# Editing a nanobody against Chryseobacterium release factor A

The target was protein subunit release factor A from Chryseobacterium, possibly a single domain of it.

Target sequence: MENKEELTNRLKNLLKRKEEFSILLENFNFQTKKEADQYIKNNQSKFDELKKITEEIREVKFLLMTPQEKNQYLEEQKKLKEKYSGN

Starting nanobody, numbered sequentially and not by an antibody scheme: EVQLVESGGGLVQAGDSLRLSCTASGRLRSNYTVAWFRQAPGKEREFVSVISWSGDQTDYADSVRGRFSISADSAKNTVYLQMNSLKPEDTAVYYCAVGRGYPYLLRKFEDFYDHWGQGTQVTVSS

In silico complex, binder last:
């Protein structure tokens, strides 16, 4: 089980890797949706990696939550379900 | 860092219109993209509409095309979603999000949006 310092360092590294992908994206202004779709297809492994990095960031952020933060998160999820389904 | 605040949600009847606003704190650049997503109960969050901050590229999910219109007002640092001919299936929490990059690439991936608002509820009764 990773301690808090190890999780914090892991999050820092994941955010750095995600930033590298953001730099890849921000300079490509494709003229058509077809060109953008082809670029994604040609770079599928990179976009799959970005998805994994983003999922791992969410997991590490959850593991770093204090009990109070986890309770707040769970209560907000409960409110969202009650707001829709209880009426 | 950029923070987003949505407003304009509410309870309306089918056929009504609503306009959502997404106001950003902090500077948005011309190569940023602002998007609307929505999440209905028991469903995955889904893409609704996207606009480049420059205003020159937009896109819409097929389910809202022709009924919703997205626009930006750079002077107010705000993006609008005009929602016309609302249907009960449009009921959801609507989120705005901003990411670095351009719409035709960013429309495909929630993972590219680094900043999200807290959401505004839209409820459409029949």
């Amino acid at each position: 089980m990773e301690n808090k310092e190890e999780l914090t360092n892991r999050l820092k590294n994941l955010l750095k890797r995600k930033e590298e992908f953001s730099i890849l994206l921000e300079n490509f202004n494709f003229q058509t949706k077809k060109e953008a779709d082809q670029y994604i297809k040609n770079n599928q492994s990179k976009f799959d990696e970005l998805k994994k990095i983003t999922e791992e960031i969410r997991e590490v952020k959850f593991l770093l939550m204090t009990p109070q933060e986890k309770n707040q998160y769970l209560e907000e999820q409960k409110k969202l379900k009650e707001k829709y389904s209880g009426n | 860092e950029v923070q987003l605040v949505e407003s304009g949600g509410g309870l309306v009847q089918a056929g009504d219109s609503l306009r959502l606003s997404c106001t950003a704190s902090g500077r948005l650049r011309s190569n940023y993209t602002v998007a609307w997503f929505r999440q209905a109960p028991g469903k995955e969050r889904e893409f609704v509409s996207v606009i480049s901050w420059s205003g020159d590229q937009t896109d819409y999910a097929d389910s809202v095309r022709g009924r919703f219109s997205i626009s930006a007002d750079s002077a107010k640092n705000t993006v609008y979603l005009q929602m016309n001919s609302l249907k009960p299936e449009d009921t959801a929490v609507y989120y705005c999000a901003v990411g670095r990059g351009y719409p035709y690439l960013l429309r495909k991936f929630e993972d590219f949006y680094d900043h999200w608002g807290q959401g505004t509820q839209v409820t459409v009764s029949s």

All structures and effects described here were computed, and none was measured in an experiment.

## Mutant 1: Y104W + D111F

In the binder's CDR3 loop, Y104 lay against target Q31, T32 and K33, while D111 touched target T54 and formed a salt bridge with R58. The mutant ranked far lower than its parent, the starting design. No reliable pose emerged. Extra bulk or the lost charge could have been responsible.

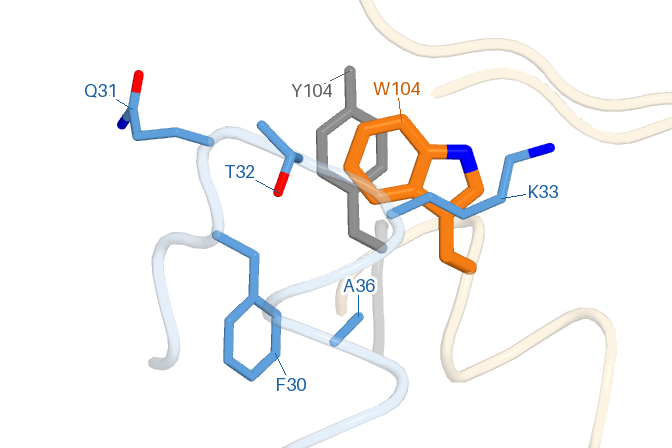
Y104W beside target Q31, T32 and K33, with the old side chain gray, the new one orange and target residues blue. Each close-up shows one of several predicted models, with close polar atoms joined by dashes; the text follows the consensus of the predictions, so the two can differ.

## Mutant 2: G101H + F109L + F112I

Within CDR3, G101 grazed target L25 and E26, F109 rested on target I40 and F47, and F112 met target L25 and L50. This combination was computed to be strongly unfavorable, and its placement was uncertain. Smaller aliphatic side chains may have covered the hydrophobic surface less well, or histidine may have crowded the loop.

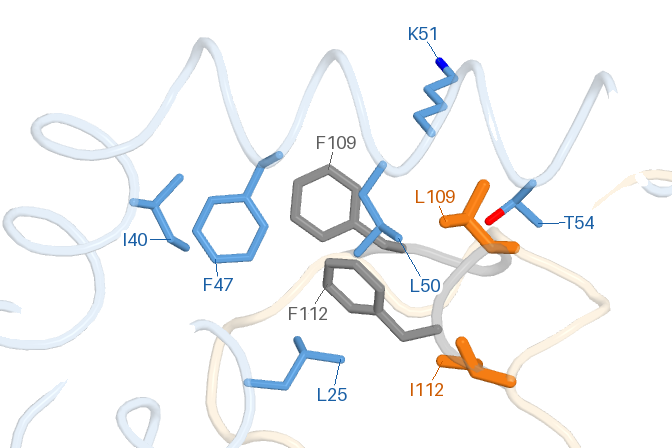
F112I and F109L near target L25, I40, F47 and L50.

## Mutant 3: G101T + F109Y

Threonine replaced the CDR3 glycine beside target L25 and E26, and a hydroxyl was added to the ring touching target I40 and F47. The pair ranked much lower, with no dependable structure. Branched threonine restricts a backbone that glycine leaves flexible, and a hydroxyl is costly to bury among nonpolar groups, so either edit might have hurt.

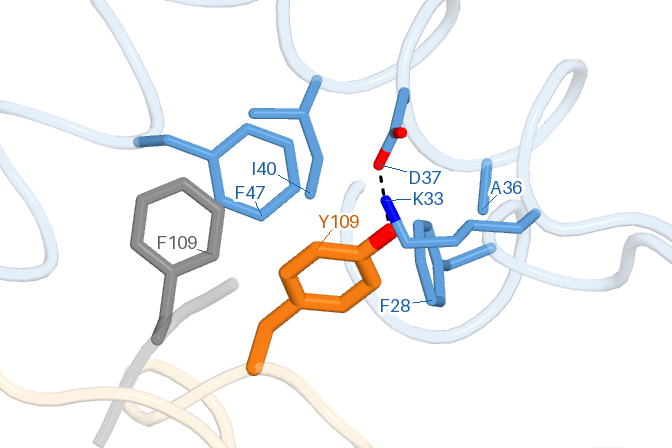
F109Y with target D37, I40 and F47.

## Mutant 4: N31D + Y104V + F109P

Binder N31, in CDR1, only brushed target E26. In CDR3, Y104 lay along target Q31 to K33, and F109 covered target I40 and F47. Together the edits were computed to be very unfavorable. With no trustworthy pose, possible causes included repulsion from target E26, reduced packing and a loop distorted by proline.

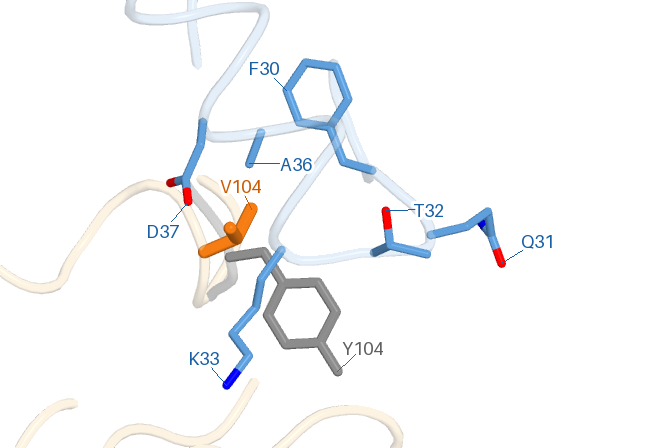
Y104V laid onto the parent's pose, near target Q31, T32 and K33.

## Mutant 5: Q57L + G101D

Q57 in CDR2 hydrogen-bonded to target N29 and the backbone of F30, while binder G101 made slight contact with target L25 and E26. The result ranked far lower and could not be placed confidently. Leucine cannot make side-chain hydrogen bonds, and aspartate may have been repelled by target E26.

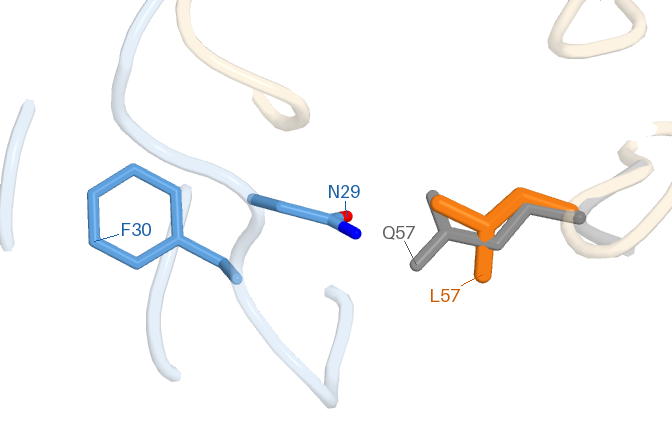
Q57L laid onto the parent's pose, beside target N29 and F30.

## Mutant 6: N31Y + Y104L + R107Y

Binder N31 skimmed target E26, and binder Y104 contacted target Q31 to K33. R107, also in CDR3, leaned on target K33 and paired with D37. Changing all three was computed to be highly unfavorable. The pose was unresolved, so the lost salt bridge was only one candidate cause.

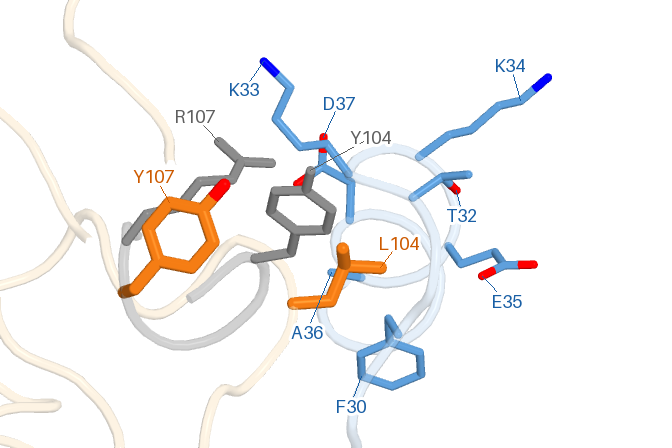
Y104L and R107Y on the parent's pose, near target T32, K33 and D37.

## Mutant 7: R100L + Y104R + F112W

In CDR3, R100 formed salt bridges with target E19 and E26, Y104 lay against target Q31 to K33, and F112 touched target L25 and L50. This mutant ranked much lower and gave no reliable contacts. It removed a positive charge from an acidic patch, added one near target K33 and enlarged a packed ring, any of which might have been costly.

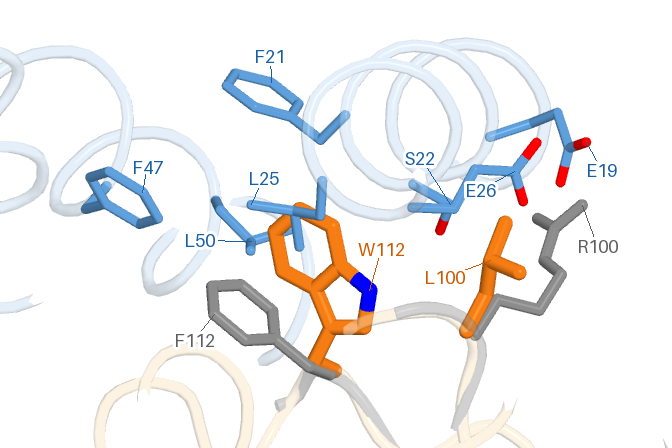
F112W and R100L on the parent's pose, with target E19, L25, E26 and L50.

## Mutant 8: G101K + F112Y

Both CDR3 positions bordered target L25, with G101 also grazing target E26 and F112 meeting target L50. The pair was computed to be strongly unfavorable, and no clear pose formed. Although lysine could complement glutamate, there may have been no room for it, or the tyrosine hydroxyl may have suited the leucines poorly.

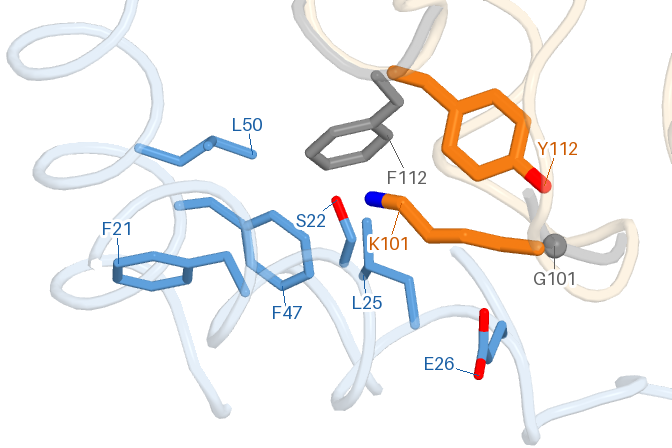
F112Y and G101K on the parent's pose, near target L25, E26 and L50.

## Mutant 9: D59Y + D111L

Both binder aspartates made salt bridges, D59 in CDR2 with target K33 and D111 in CDR3 with target R58. Replacing them gave a design that ranked far lower and had no settled pose. Losing both charge pairs was a plausible reason, though their contributions could not be separated.

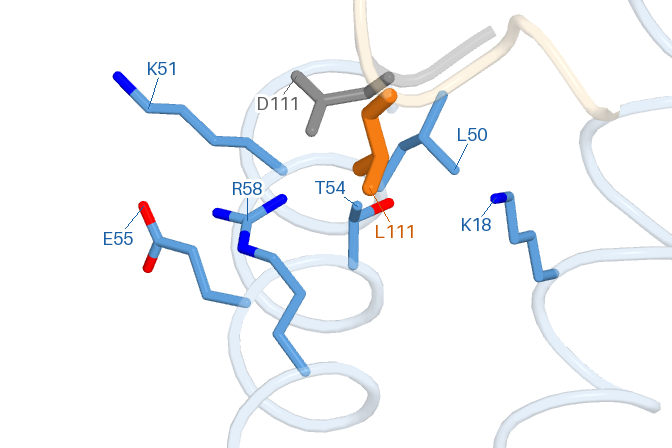
D111L on the parent's pose, near target K51, T54 and R58.

## Mutant 10: Q57L

This edit changed only the CDR2 glutamine that hydrogen-bonded to target N29 and the F30 backbone. It was computed to be very unfavorable, leaving the pose uncertain. Q57L alone could therefore account for mutant 5, perhaps because a nonpolar side chain fitted poorly against the polar groups of this target loop.

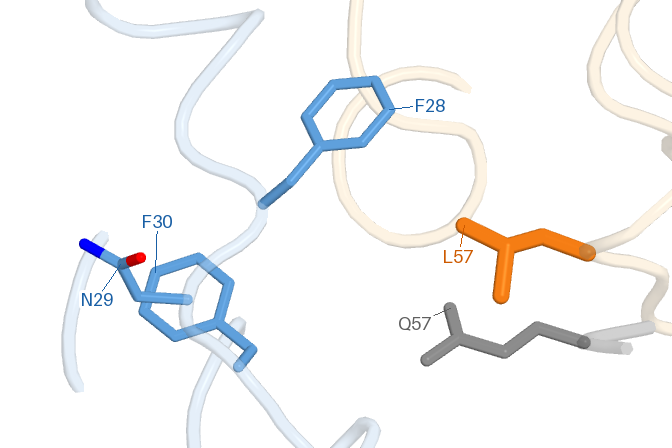
Q57L beside target F28, N29 and F30.

## Mutant 11: L105E

L105 in CDR3 nestled among target L25, F30, Y39, I40 and F47. With glutamate there, the design ranked far lower. No convincing complex was predicted, probably because burying a carboxylate in this hydrophobic pocket would strip away its water without supplying an opposite charge.

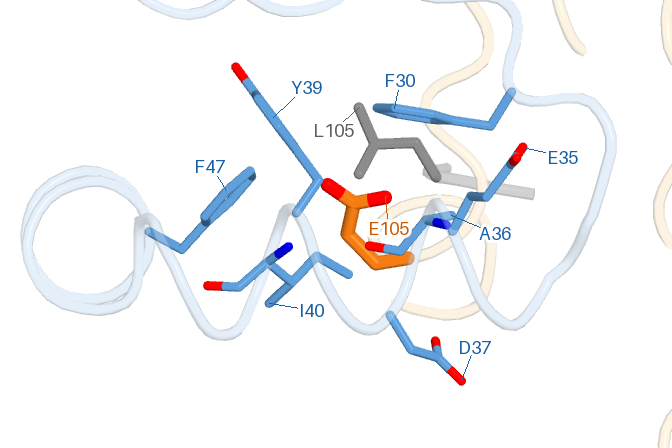
L105E on the parent's pose, among target F30, Y39, I40 and F47.

## Mutant 12: R100P

Binder R100 reached from CDR3 to pair with target E19 and E26. The proline mutant ranked lower, so the starting design remained the parent. Its contacts could not be assigned, but the missing charge or a constrained backbone could explain the decline.

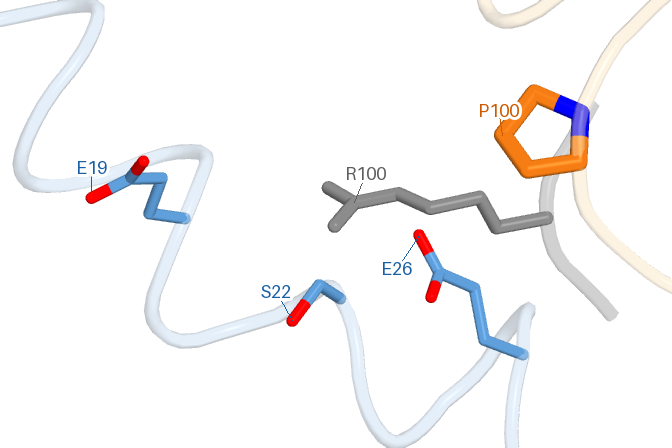
R100P near target E19, S22 and E26.

## Mutant 13: R29T + Y102H

R29 in CDR1 had no lasting target contact, whereas Y102 in CDR3 rested on target F28 and N29. The pair was computed to be favorable and became the parent.

H102 packed against target F28 and F30, and its backbone hydrogen-bonded to that of target L25. Binder N31 gained a hydrogen bond to target E26, binder F112 reached target K51, and binder D111 came near the like-charged target E55. Binder Q57 lost both hydrogen bonds, so their loss alone probably did not explain mutant 10. Histidine may have let the loop settle better, although R29T could also have contributed.

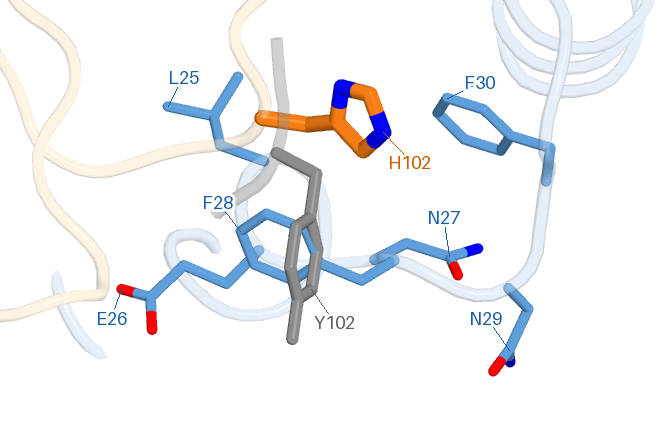
Y102H with target L25, F28, N29 and F30.

## Mutant 14: L105I

Binder L105 occupied the pocket lined by target L25, F30, Y39, I40 and F47. Its isomer ranked higher, and the edit was carried forward. I105 kept the same neighbors, while binder Y104 gained contact with target A36. The contacts explained little, but alongside L105E the result suggested a pocket that favored nonpolar side chains and was sensitive to their branching.

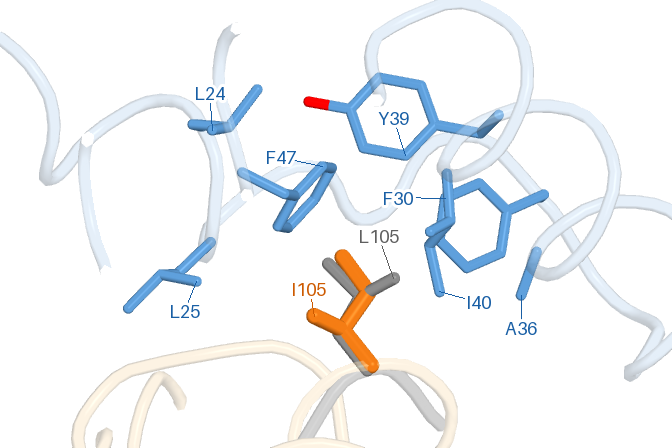
L105I among target L25, F30, Y39, I40 and F47.

## Mutant 15: H102F + F109Y

In the parent, H102 touched target N27, F28 and F30 and shared a backbone hydrogen bond with L25. Binder F109 lay on target I40 and F47. The combination was computed to be strongly unfavorable.

F102 kept the backbone bond and contacted target F28, F30 and A36, while binder Y109 retained both neighbors. However, binder N31 lost its bond to target E26, and binder I105 lost contact with target L25, suggesting a shifted fit. F109Y had also appeared in mutant 3, but neither mutant isolated it.

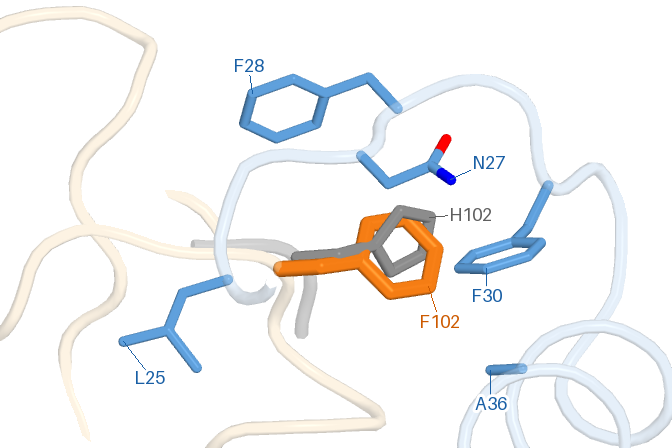
H102F near target L25, F28, F30 and A36.

## Mutant 16: R100L + K108R + F112L

In CDR3, R100 paired with target E26, K108 paired with target D37, and F112 spanned target L25, F47, L50 and K51. The mutant ranked lower and was dropped.

R108 preserved its salt bridge and touched target I40, but L100 merely rested against target E26, and L112 reached only target L50. Binder F109 gained contact with target K51, binder D111 lost its salt bridge to that lysine, and binder I105 parted from target I40. Lost charge pairing and thinner hydrophobic coverage were likely causes.

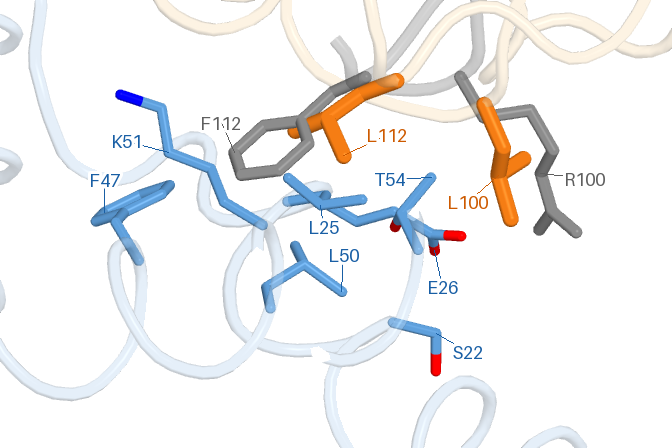
F112L and R100L with target L25, E26, F47 and L50.

## Mutant 17: Y32H + Y104L + D111E

Y32 in CDR1 made no consistent target contact. In CDR3, Y104 touched target T32, K33 and A36, while D111 paired with target K51 but sat near E55. This design ranked higher and became the parent.

Binder H32 still made no stable contact, L104 lay against target T32 and K33, and E111 rested on target K51, as did binder F109. Binder Q57 and H102 gained hydrogen bonds to the backbones of target Q31 and F30, respectively, while binder I105 lost target I40. The smaller residue at 104 may have let the target loop approach, but no edit was isolated. Y104L, also present in mutant 6, was at least tolerated here.

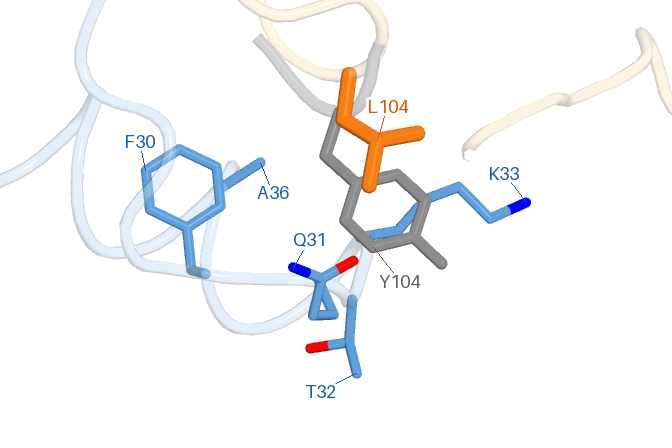
Y104L beside target Q31, T32, K33 and A36.

## The final design and what the target favors

Mutant 17 was the best design, carrying R29T + Y32H + Y102H + Y104L + L105I + D111E. It ranked far higher than the start, and its interface was predicted with moderate confidence.

Final sequence: EVQLVESGGGLVQAGDSLRLSCTASGRLTSNHTVAWFRQAPGKEREFVSVISWSGDQTDYADSVRGRFSISADSAKNTVYLQMNSLKPEDTAVYYCAVGRGHPLILRKFEEFYDHWGQGTQVTVSS

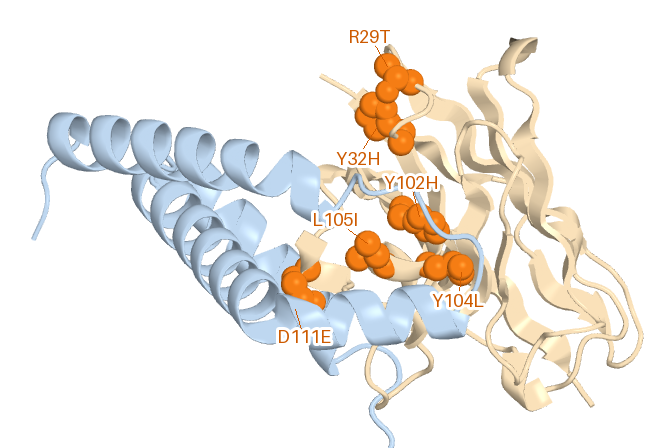
The final complex, with the target pale blue, the binder pale orange and side chains that differ from the start as orange spheres.

The predictions favored a hydrophobic CDR3 core over target L25, F30, Y39, I40, F47 and L50, with isoleucine at binder position 105 and phenylalanines at 109 and 112. Beside it, they favored retaining binder G101, with H102 and L104 along the target loop and neighboring K33.

Around that core, the favored design kept polar binder N31 and Q57 for hydrogen bonding. It also matched charges: binder R100 with target E19 and E26, D59 with target K33, K108 with target D37, and D114 with target K18. Binder position 111 stayed acidic.

Single edits gave the clearest predicted warnings, against glutamate at 105, leucine at 57 and proline at 100. Combined edits argued more tentatively against adding a side chain at 101, replacing either phenylalanine, or making 59 and 111 hydrophobic.